# Editing a minibinder against a Kingella denitrificans protein

Our target is the transferrin-binding protein B C-lobe/N-lobe beta-barrel domain-containing protein from Kingella denitrificans.

Target sequence, possibly a single domain: MNLTAPSNRAHTATAQSFNSNTLDEIQVGSKTITVKYPNISTGAFTDITMLSSGTRIIASDSGLSYSRFGAYFGLDKTDAEIANGAQATPTNYLFSMGQVTTNMPTTGTAVYNGLSLGSSTGNLYERGTSTFNVDFGSKTISGTVTNDAYSADLRGTISGAAFSGAHNGVNMSGNFYGPNAAELGGVYNGTSNGKSVVGSFGAKR

Starting minibinder sequence: MEEIVEYEGRKFLVIEGRTYEGDNVIVNIAVIYINDYGDKIVRILEYIFPRDYELSIDDYKEIIKKVLDND

Modelled complex:
């Protein structure tokens, strides 16, 4: 999996949802960053800081079997920034990754519950919850992400194992992961009740 | 290396990785602990030492102290 910087922002998170053969690492440019660490906790997240640069990753822990979601805030300098003595340009990514479902249900409904990471300030991520109602027959998905700072309603339609949509100023996209759509995850960005919001989520049934 | 280090009555998991470059070694140290919410906290420190340098248990405790002082 590869995260790419947006062409025009320090504070606009790049949101990506993608298929990945591993949940253990992410690749940002040419760098491979480990996000799996020994499972010694009961908490929902692994919170990683590289003290030399201040680069931070918040990743969902092992609670999901087929997917991982999170946020990356990068302060690592590019080769050009090193050569020119420049300050690092911050990069900010929201991600959802996993083993994209290959055999989607075509009928029935399901409720998924999980977690979220989100920001209305662009630089502090709130841990939160997520819930989704999915109708595989009508190919619809609707849900809510909620944290201490805000709540956002998300709506979309399903195409294959992917979903996307826009609702009340908030864009969402993501995938179902694992056998029989066991899990889902995605990203969102937009404006909810006058607040600029960005985030990622992961849930299971 | 991967080792549990006790510091001030608390347990920390320390993972060390090494990359050799000429006469130097780049040592990456991940200090891992659990916060009050049960989340896994990982702090990664990077040091450059002479190629044959080895850290002692007291060095690891000093690194843990540095992590806690910054957190």
């Amino acid at each position: 999996m590869n995260l790419t910087a947006p062409s025009n922002r320090a504070h606009t998170a790049t949101a990506q949802s993608f298929n990945s053969n591993t949940l253990d690492e992410i690749q940002v440019g040419s760098k491979t960053i480990t996000v799996k660490y020994p499972n010694i906790s009961t908490g929902a997240f692994t919170d990683i800081t590289m003290l030399s640069s201040g680069t931070r990753i918040i990743a969902s822990d092992s609670g999901l079997s087929y997917s991982r979601f999170g946020a990356y805030f990068g302060l690592d300098k590019t080769d050009a920034e090193i050569a020119n003595g420049a300050q690092a340009t911050p990069t900010n990514y929201l991600f959802s990754m996993g083993q994209v479902t290959t055999n989607m249900p075509t009928t029935g409904t399901a409720v998924y519950n999980g977690l979220s990471l989100g920001s209305s300030t662009g630089n502090l991520y709130e841990r939160g919850t997520s819930t989704f109602n999915v109708d595989f027959g009508s190919k619809t998905i609707s849900g809510t992400v909620t944290n201490d700072a805000y709540s956002a309603d998300l709506r979309g339609t399903i195409s294959g194992a992917a979903f996307s949509g826009a609702h009340n100023g908030v864009n969402m996209s993501g995938n179902f992961y694992g056998p029989n759509a066991a899990e889902l995850g995605g990203v969102y960005n937009g404006t909810s009740n006058g607040k600029s919001v960005v985030g990622s989520f992961g849930a299971k049934r | 290396m991967e080792e549990i280090v006790e510091y001030e009555g608390r347990k920390f998991l320390v993972i060390e990785g090494r990359t050799y470059e000429g006469d130097n070694v780049i040592v990456n140290i991940a200090v891992i602990y659990i916060n009050d919410y049960g989340d896994k906290i990982v702090r990664i420190l990077e040091y450059i030492f002479p190629r044959d340098y080895e850290l002692s248990i007291d060095d690891y405790k000093e690194i843990i102290k540095k992590v806690l002082d910054n957190d």

Every structure here is a computer model, and every effect on binding is predicted from those models rather than measured.

## The binder's sheet

We begin with three edits together: Glu2Lys, Ile34Phe and Leu45Trp. Glu2, on the binder's first strand, only grazes target Pro38. Ile34, on the third, rests against target Ile40 and Ser41, and Leu45, on the fourth, against target Leu51.

This variant is predicted to weaken binding greatly, so the starting design remains our baseline. Lys2 now leans on target Pro38, and the aromatic rings keep the old partners. They may be too bulky, but the contacts don't explain the loss.

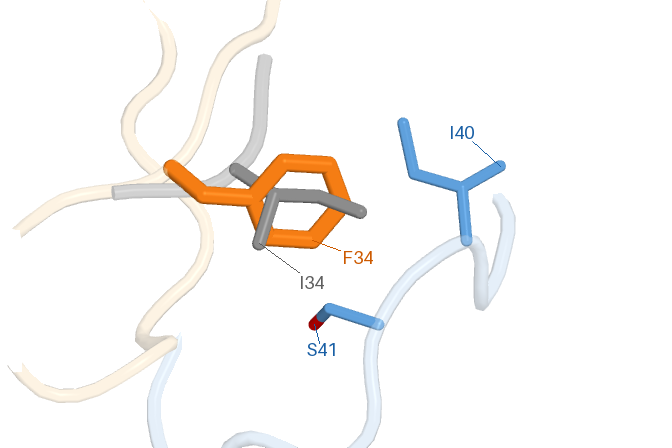
Ile34Phe beside target Ile40 and Ser41, with the old side chain in gray, the new one in orange and target residues in blue. In every panel, a dashed line is a polar contact in that particular model; the text counts only contacts that most of the models share.

## Facing target Met50

Next comes Ile44His. On the binder's fourth strand, Ile44 forms backbone hydrogen bonds with target Thr49 and Leu51, while its side chain lies against target Met50.

Predicted binding weakens sharply. The variant has no reliable bound arrangement to inspect, but a polar ring is plausibly a poor substitute for hydrocarbon beside methionine.

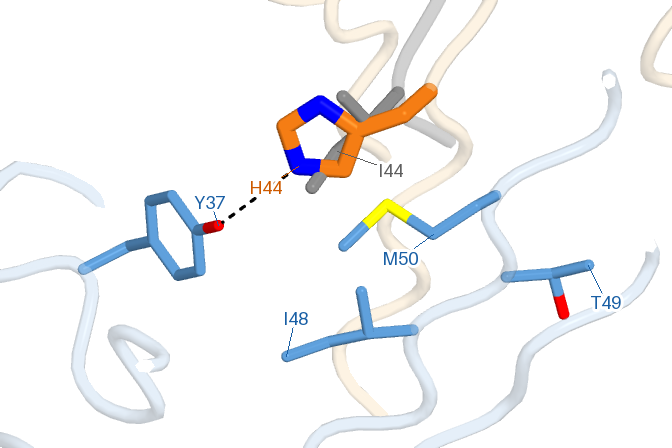
Ile44His with target Tyr37, Ile48, Thr49 and Met50.

Now take Ile41Glu with Ile44Arg. Binder Ile41 touches target Asp47, and Ile44 again starts against target Met50.

The pair is predicted to weaken binding severely, and the binder cannot be placed with confidence. Glutamate might repel the aspartate, and arginine brings charge to a greasy patch, but we cannot separate their effects.

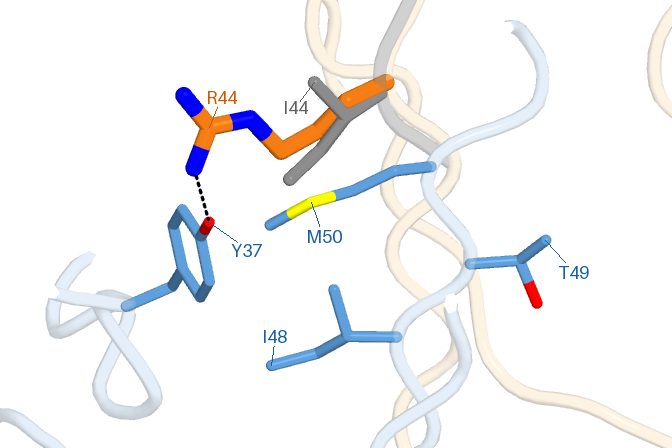
Ile44Arg near target Tyr37, Ile48, Thr49 and Met50.

What about Ile44Leu with Asn70Glu? The first reshapes the side chain on target Met50. The second changes a residue in the binder's helix that has no lasting target contact.

Binding is predicted to weaken, and we keep the starting design. Leu44 retains the backbone bonds and touches target Ile48 as well as Met50, while Glu70 brushes target Leu51. An acid near that hydrophobic residue could be costly, though neither edit is isolated here.

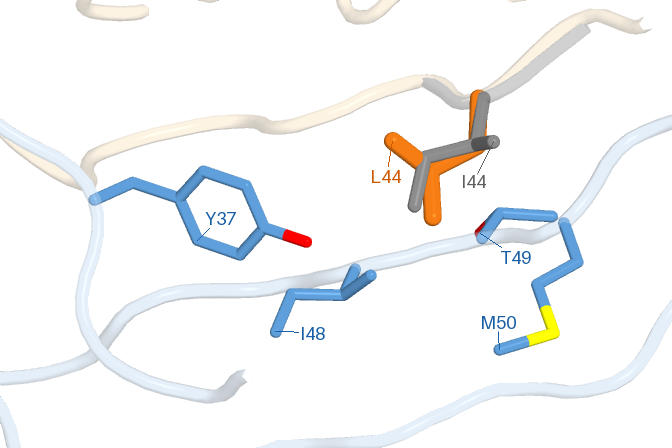
Ile44Leu among target Tyr37, Ile48, Thr49 and Met50.

The next variant combines Ile44Leu, at the same Met50 contact, with Ile48Glu and Tyr53Lys. Binder Ile48, farther along the strand, and Tyr53, in a loop, have no consistent partner on the target.

Together they are predicted to strengthen binding, and all three enter the baseline. Leu44 now reaches target Tyr37, Ile48 and Met50, while Glu48 and Lys53 stay out of steady contact. Broader hydrophobic packing is a plausible reason, although this variant alone cannot assign the credit.

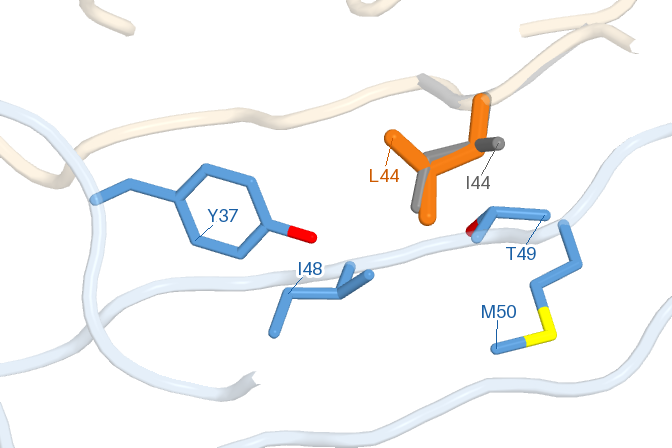
Ile44Leu facing target Tyr37, Ile48, Thr49 and Met50.

## The target loop around Pro38

We turn to Lys40Asn with Lys66Arg. Binder Lys40 hydrogen-bonds to the backbone of target Tyr37 and Pro38, lies against target Tyr37, Ile40 and Thr46, and forms a salt bridge with target Asp61. Its backbone pairs with target Phe45 and Asp47. Lys66, in the helix, makes no regular contact.

The prediction is stronger binding, so both edits carry forward. Asn40 gives up the salt bridge, but hydrogen-bonds to target Thr46, Ser41 and the backbone of Pro38 and Ile40. Binder Ile32 gains target Pro38, while binder residues 38 to 40 lose bonds to target Gly43, Ala44 and Phe45. A short amide may fit this loop better than a long, charged chain.

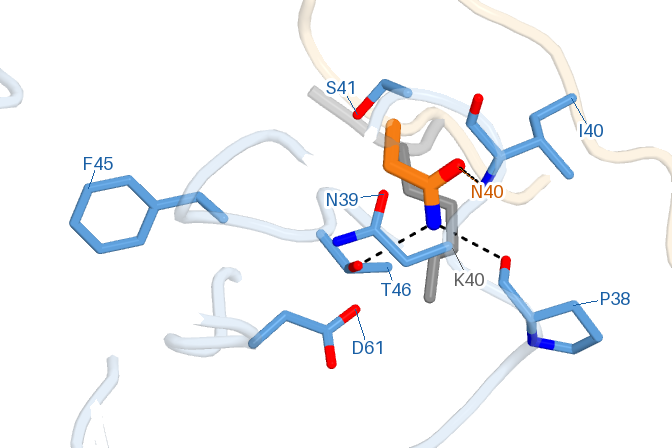
Lys40Asn with target Pro38, Asn39, Ile40, Ser41, Thr46 and Asp61.

Asn40Lys reverses just one of those edits, removing the amide that bonds to the target loop and Thr46.

It is predicted to weaken binding greatly, so Asn40 stays. Lysine recovers the salt bridge with target Asp61 but loses the hydrogen bonds to target Ile40, Ser41 and Thr46, and binder Ile32 leaves target Pro38. Position 40 therefore matters in its own right, and the loop contacts seem worth more than the charge pair.

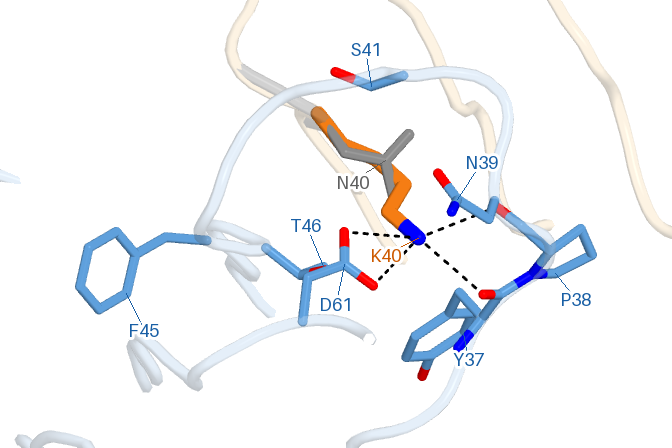
Asn40Lys with target Tyr37, Pro38, Ser41, Thr46 and Asp61.

## Along the paired strands

Leu44Ile is another single reversal, at the binder residue that touches target Tyr37, Ile48 and Met50.

Modelled binding weakens, and the baseline keeps leucine. Isoleucine preserves the backbone bonds but packs only against Met50, and a new contact between binder Arg43 and target Leu51 does not compensate. These side chains are isomers, so shape is the likely explanation: leucine branches farther from the backbone, where it can cover more of the patch.

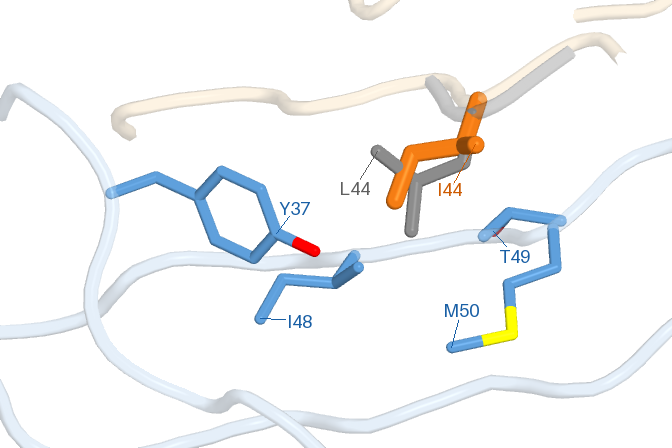
Leu44Ile beside target Tyr37, Ile48, Thr49 and Met50.

Consider Val27Ala, Asn40His and Val42Ala together. Binder Val27 has no steady partner, Asn40 holds the target loop, and Val42 sits against target Tyr37 and Ile48.

Here we see a large predicted weakening. His40 bonds to target Ser41 and Asp61 but lacks the bonds to the backbone of Pro38 and Ile40. Ala42 keeps its partners with less surface to offer, and binder Ile32 and Leu44 lose target Pro38 and Tyr37, respectively. Poorer loop bonding and thinner packing may both contribute.

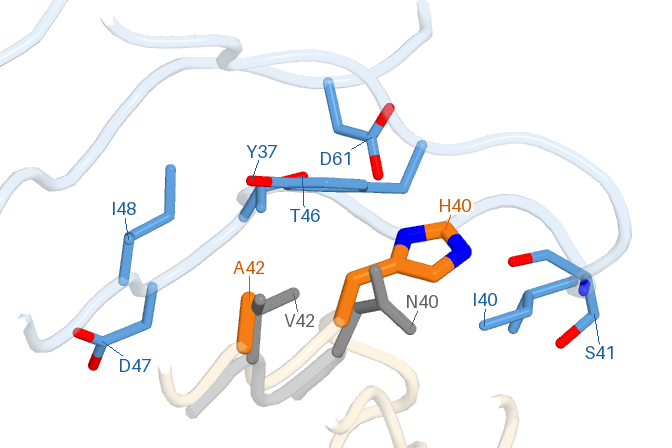
Asn40His and Val42Ala with target Tyr37, Ile40, Ser41, Thr46, Asp47, Ile48 and Asp61.

Gly38Ser adds a small side chain at the start of the binder's fourth strand, where the glycine backbone hydrogen-bonds to target Ser41.

This edit is predicted to weaken binding drastically, leaving no trustworthy model of the complex. Glycine allows close approaches and backbone angles that other residues resist, and either could matter here.

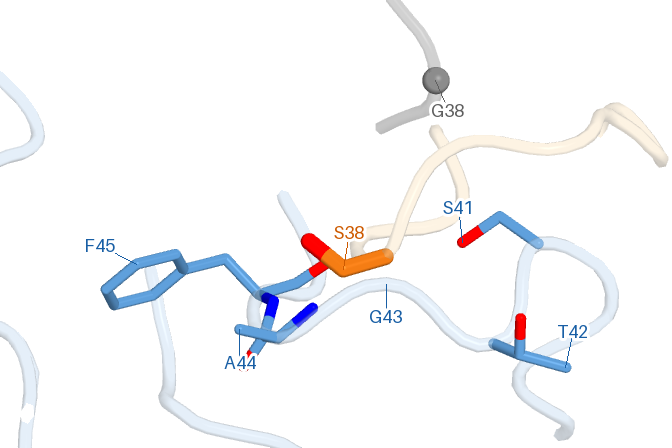
Gly38Ser overlaid on the baseline's pose, near target Ser41, Thr42, Gly43, Ala44 and Phe45.

Now we pair Ile34Tyr with Leu44His. Binder Ile34 contacts target Ile40 and Ser41, and Leu44 spans target Tyr37, Ile48 and Met50.

Computed binding is much weaker. Tyr34 keeps the same neighbours, while His44 gains a hydrogen bond to target Tyr37 and loses target Ile48. Binder Asn40 also loses its bond to target Ile40. Polar rings may disturb the fit, though neither edit can take the blame alone.

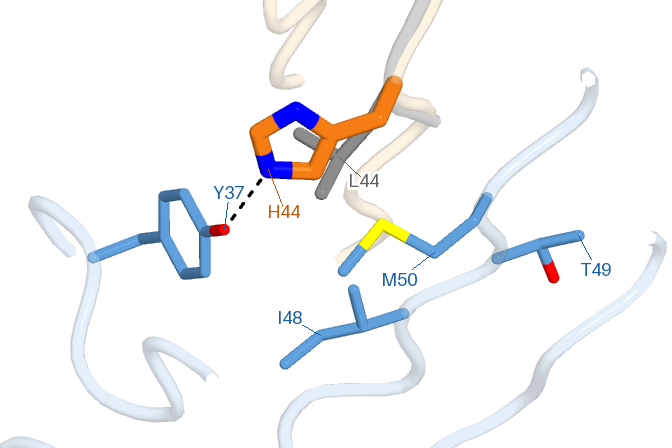
Leu44His among target Tyr37, Ile48, Thr49 and Met50.

Leu44Tyr, on its own, puts a larger ring where leucine meets that same hydrophobic patch.

The edit is expected to weaken binding substantially. Tyr44 touches target Ile48 and Met50 but misses Tyr37. Farther away, binder Ile15 and Asn40 lose contacts with target Pro38, and Gly38 loses its bond to target Ser41. Those distant changes suggest that the ring shifts how the binder sits.

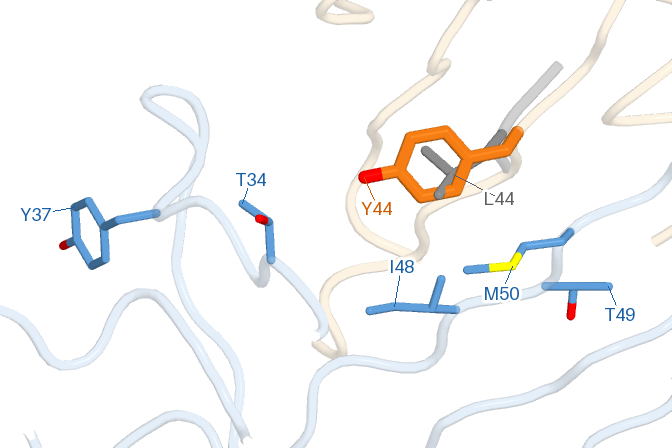
Leu44Tyr with target Thr34, Tyr37, Ile48, Thr49 and Met50.

Next are Ile34Lys, Val42Ser and Leu45Gly. In the baseline, Ile34 meets target Ile40 and Ser41, Val42 meets target Tyr37 and Ile48, and Leu45 meets target Leu51.

Predicted binding weakens steeply, and no dependable placement emerges. Removing so much hydrophobic packing at once probably costs too much, but we cannot say which edit matters most.

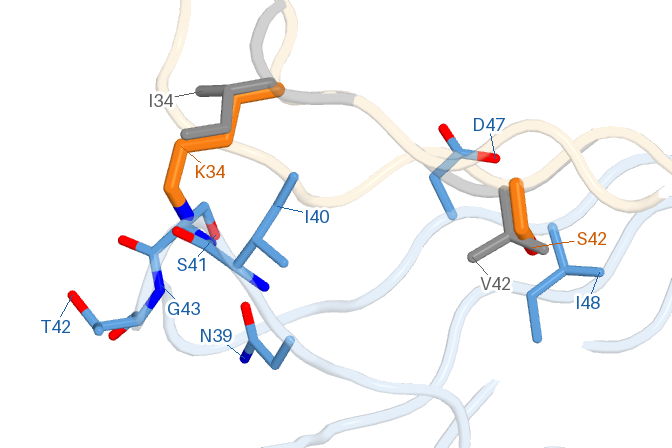
Val42Ser and Ile34Lys overlaid on the baseline's pose, near target Ile40, Ser41, Asp47 and Ile48.

## Around target Asp47 and Arg127

Ile41Asn places a neutral, polar side chain where binder isoleucine lies against target Asp47.

It is predicted to strengthen binding and joins the baseline. Asn41 itself only skims Asp47. Elsewhere, binder Tyr37 settles against target Arg127, and binder Asp39 regains bonds to the backbone of target Ala44 and Phe45, although Asn40 and Arg43 lose hydrogen bonds to target Thr46 and Thr49, respectively. Perhaps removing a greasy group beside an acid lets the neighbouring residues settle more comfortably.

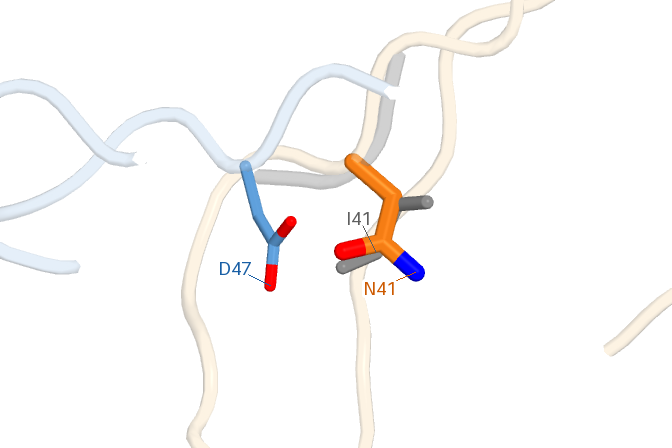
Ile41Asn beside target Asp47.

Asn35Val goes from polar to hydrophobic on the binder's third strand, where Asn35 lightly brushes target Asp47 and Arg127.

The prediction is far weaker binding, with no convincing bound structure. Such faint contacts don't explain the size of the effect. Asparagine may support the nearby turn, or suit its charged neighbours better.

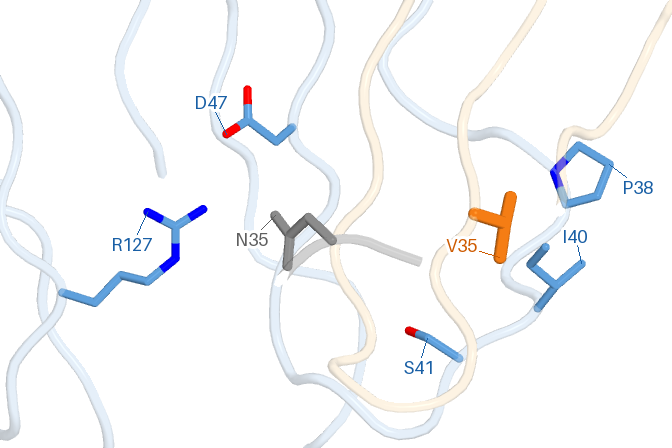
Asn35Val overlaid on the baseline's pose, with target Pro38, Ile40, Ser41, Asp47 and Arg127.

## The target loop and the binder's outer surface

Take Asn24Lys, Asn40Lys and Glu62Lys together. Binder Asn24 and Glu62 have no persistent target contacts, while Asn40 bonds to target Pro38, Ile40 and Ser41.

The combination is predicted to weaken binding, so the baseline stands. Lys24 and Lys62 find no stable partners. Lys40 forms the salt bridge with target Asp61 and loses the bonds to target Ile40 and Ser41. That echoes the earlier reversal, though the other charge changes may contribute.

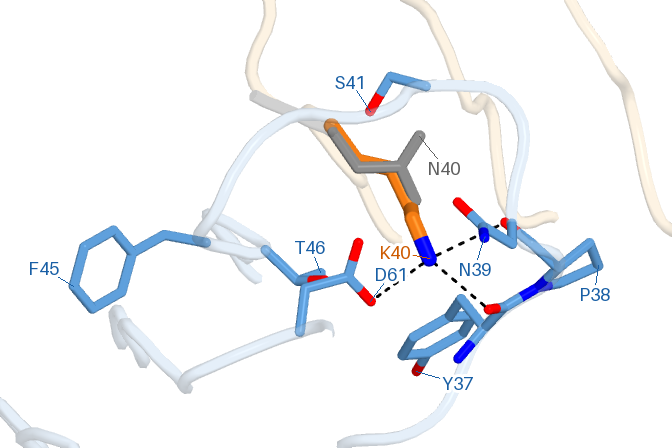
Asn40Lys near target Tyr37, Pro38, Ser41, Thr46 and Asp61.

## The whole interface

The best design carries Lys40Asn, Ile41Asn, Ile44Leu, Ile48Glu, Tyr53Lys and Lys66Arg. Together, these edits are predicted to strengthen binding greatly over the start, and the interface is modelled with confidence.

Final sequence: MEEIVEYEGRKFLVIEGRTYEGDNVIVNIAVIYINDYGDNNVRLLEYEFPRDKELSIDDYKEIIKRVLDND

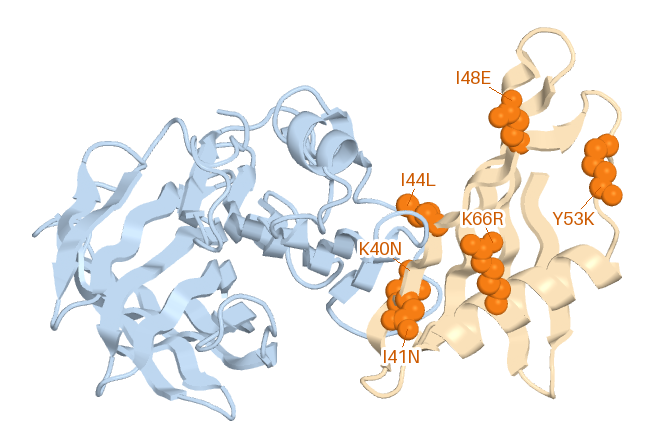
The final complex, with the target in pale blue, the binder in pale orange and side chains that differ from the start as orange spheres.

So what does this target want? The predictions favor a binder strand, residues 38 to 45, whose backbone pairs with the target between Gly43 and Leu51. At one end, they favor glycine at 38 and asparagine at 40, bonding to the target loop, with Asp39 between them forming a salt bridge to target Arg127. At the other, they favor leucine at 44, covering target Tyr37, Ile48 and Met50. Near target Asp47, asparagine is preferred to the hydrophobic alternatives tried at binder positions 35 and 41.

Binder Ile34, Val42 and Leu45 supply the surrounding aliphatic packing and look worth keeping, although they change only in combinations. Binder Glu48, Lys53 and Arg66 come along without evidence of individual benefit.

The predictions argue against rings or charge at 44, lysine at 40, serine at 38, and stripping away several hydrophobic contacts at once. They also caution against gaining a salt bridge or hydrogen bond at the expense of a close fit to the target's loop and hydrophobic patch.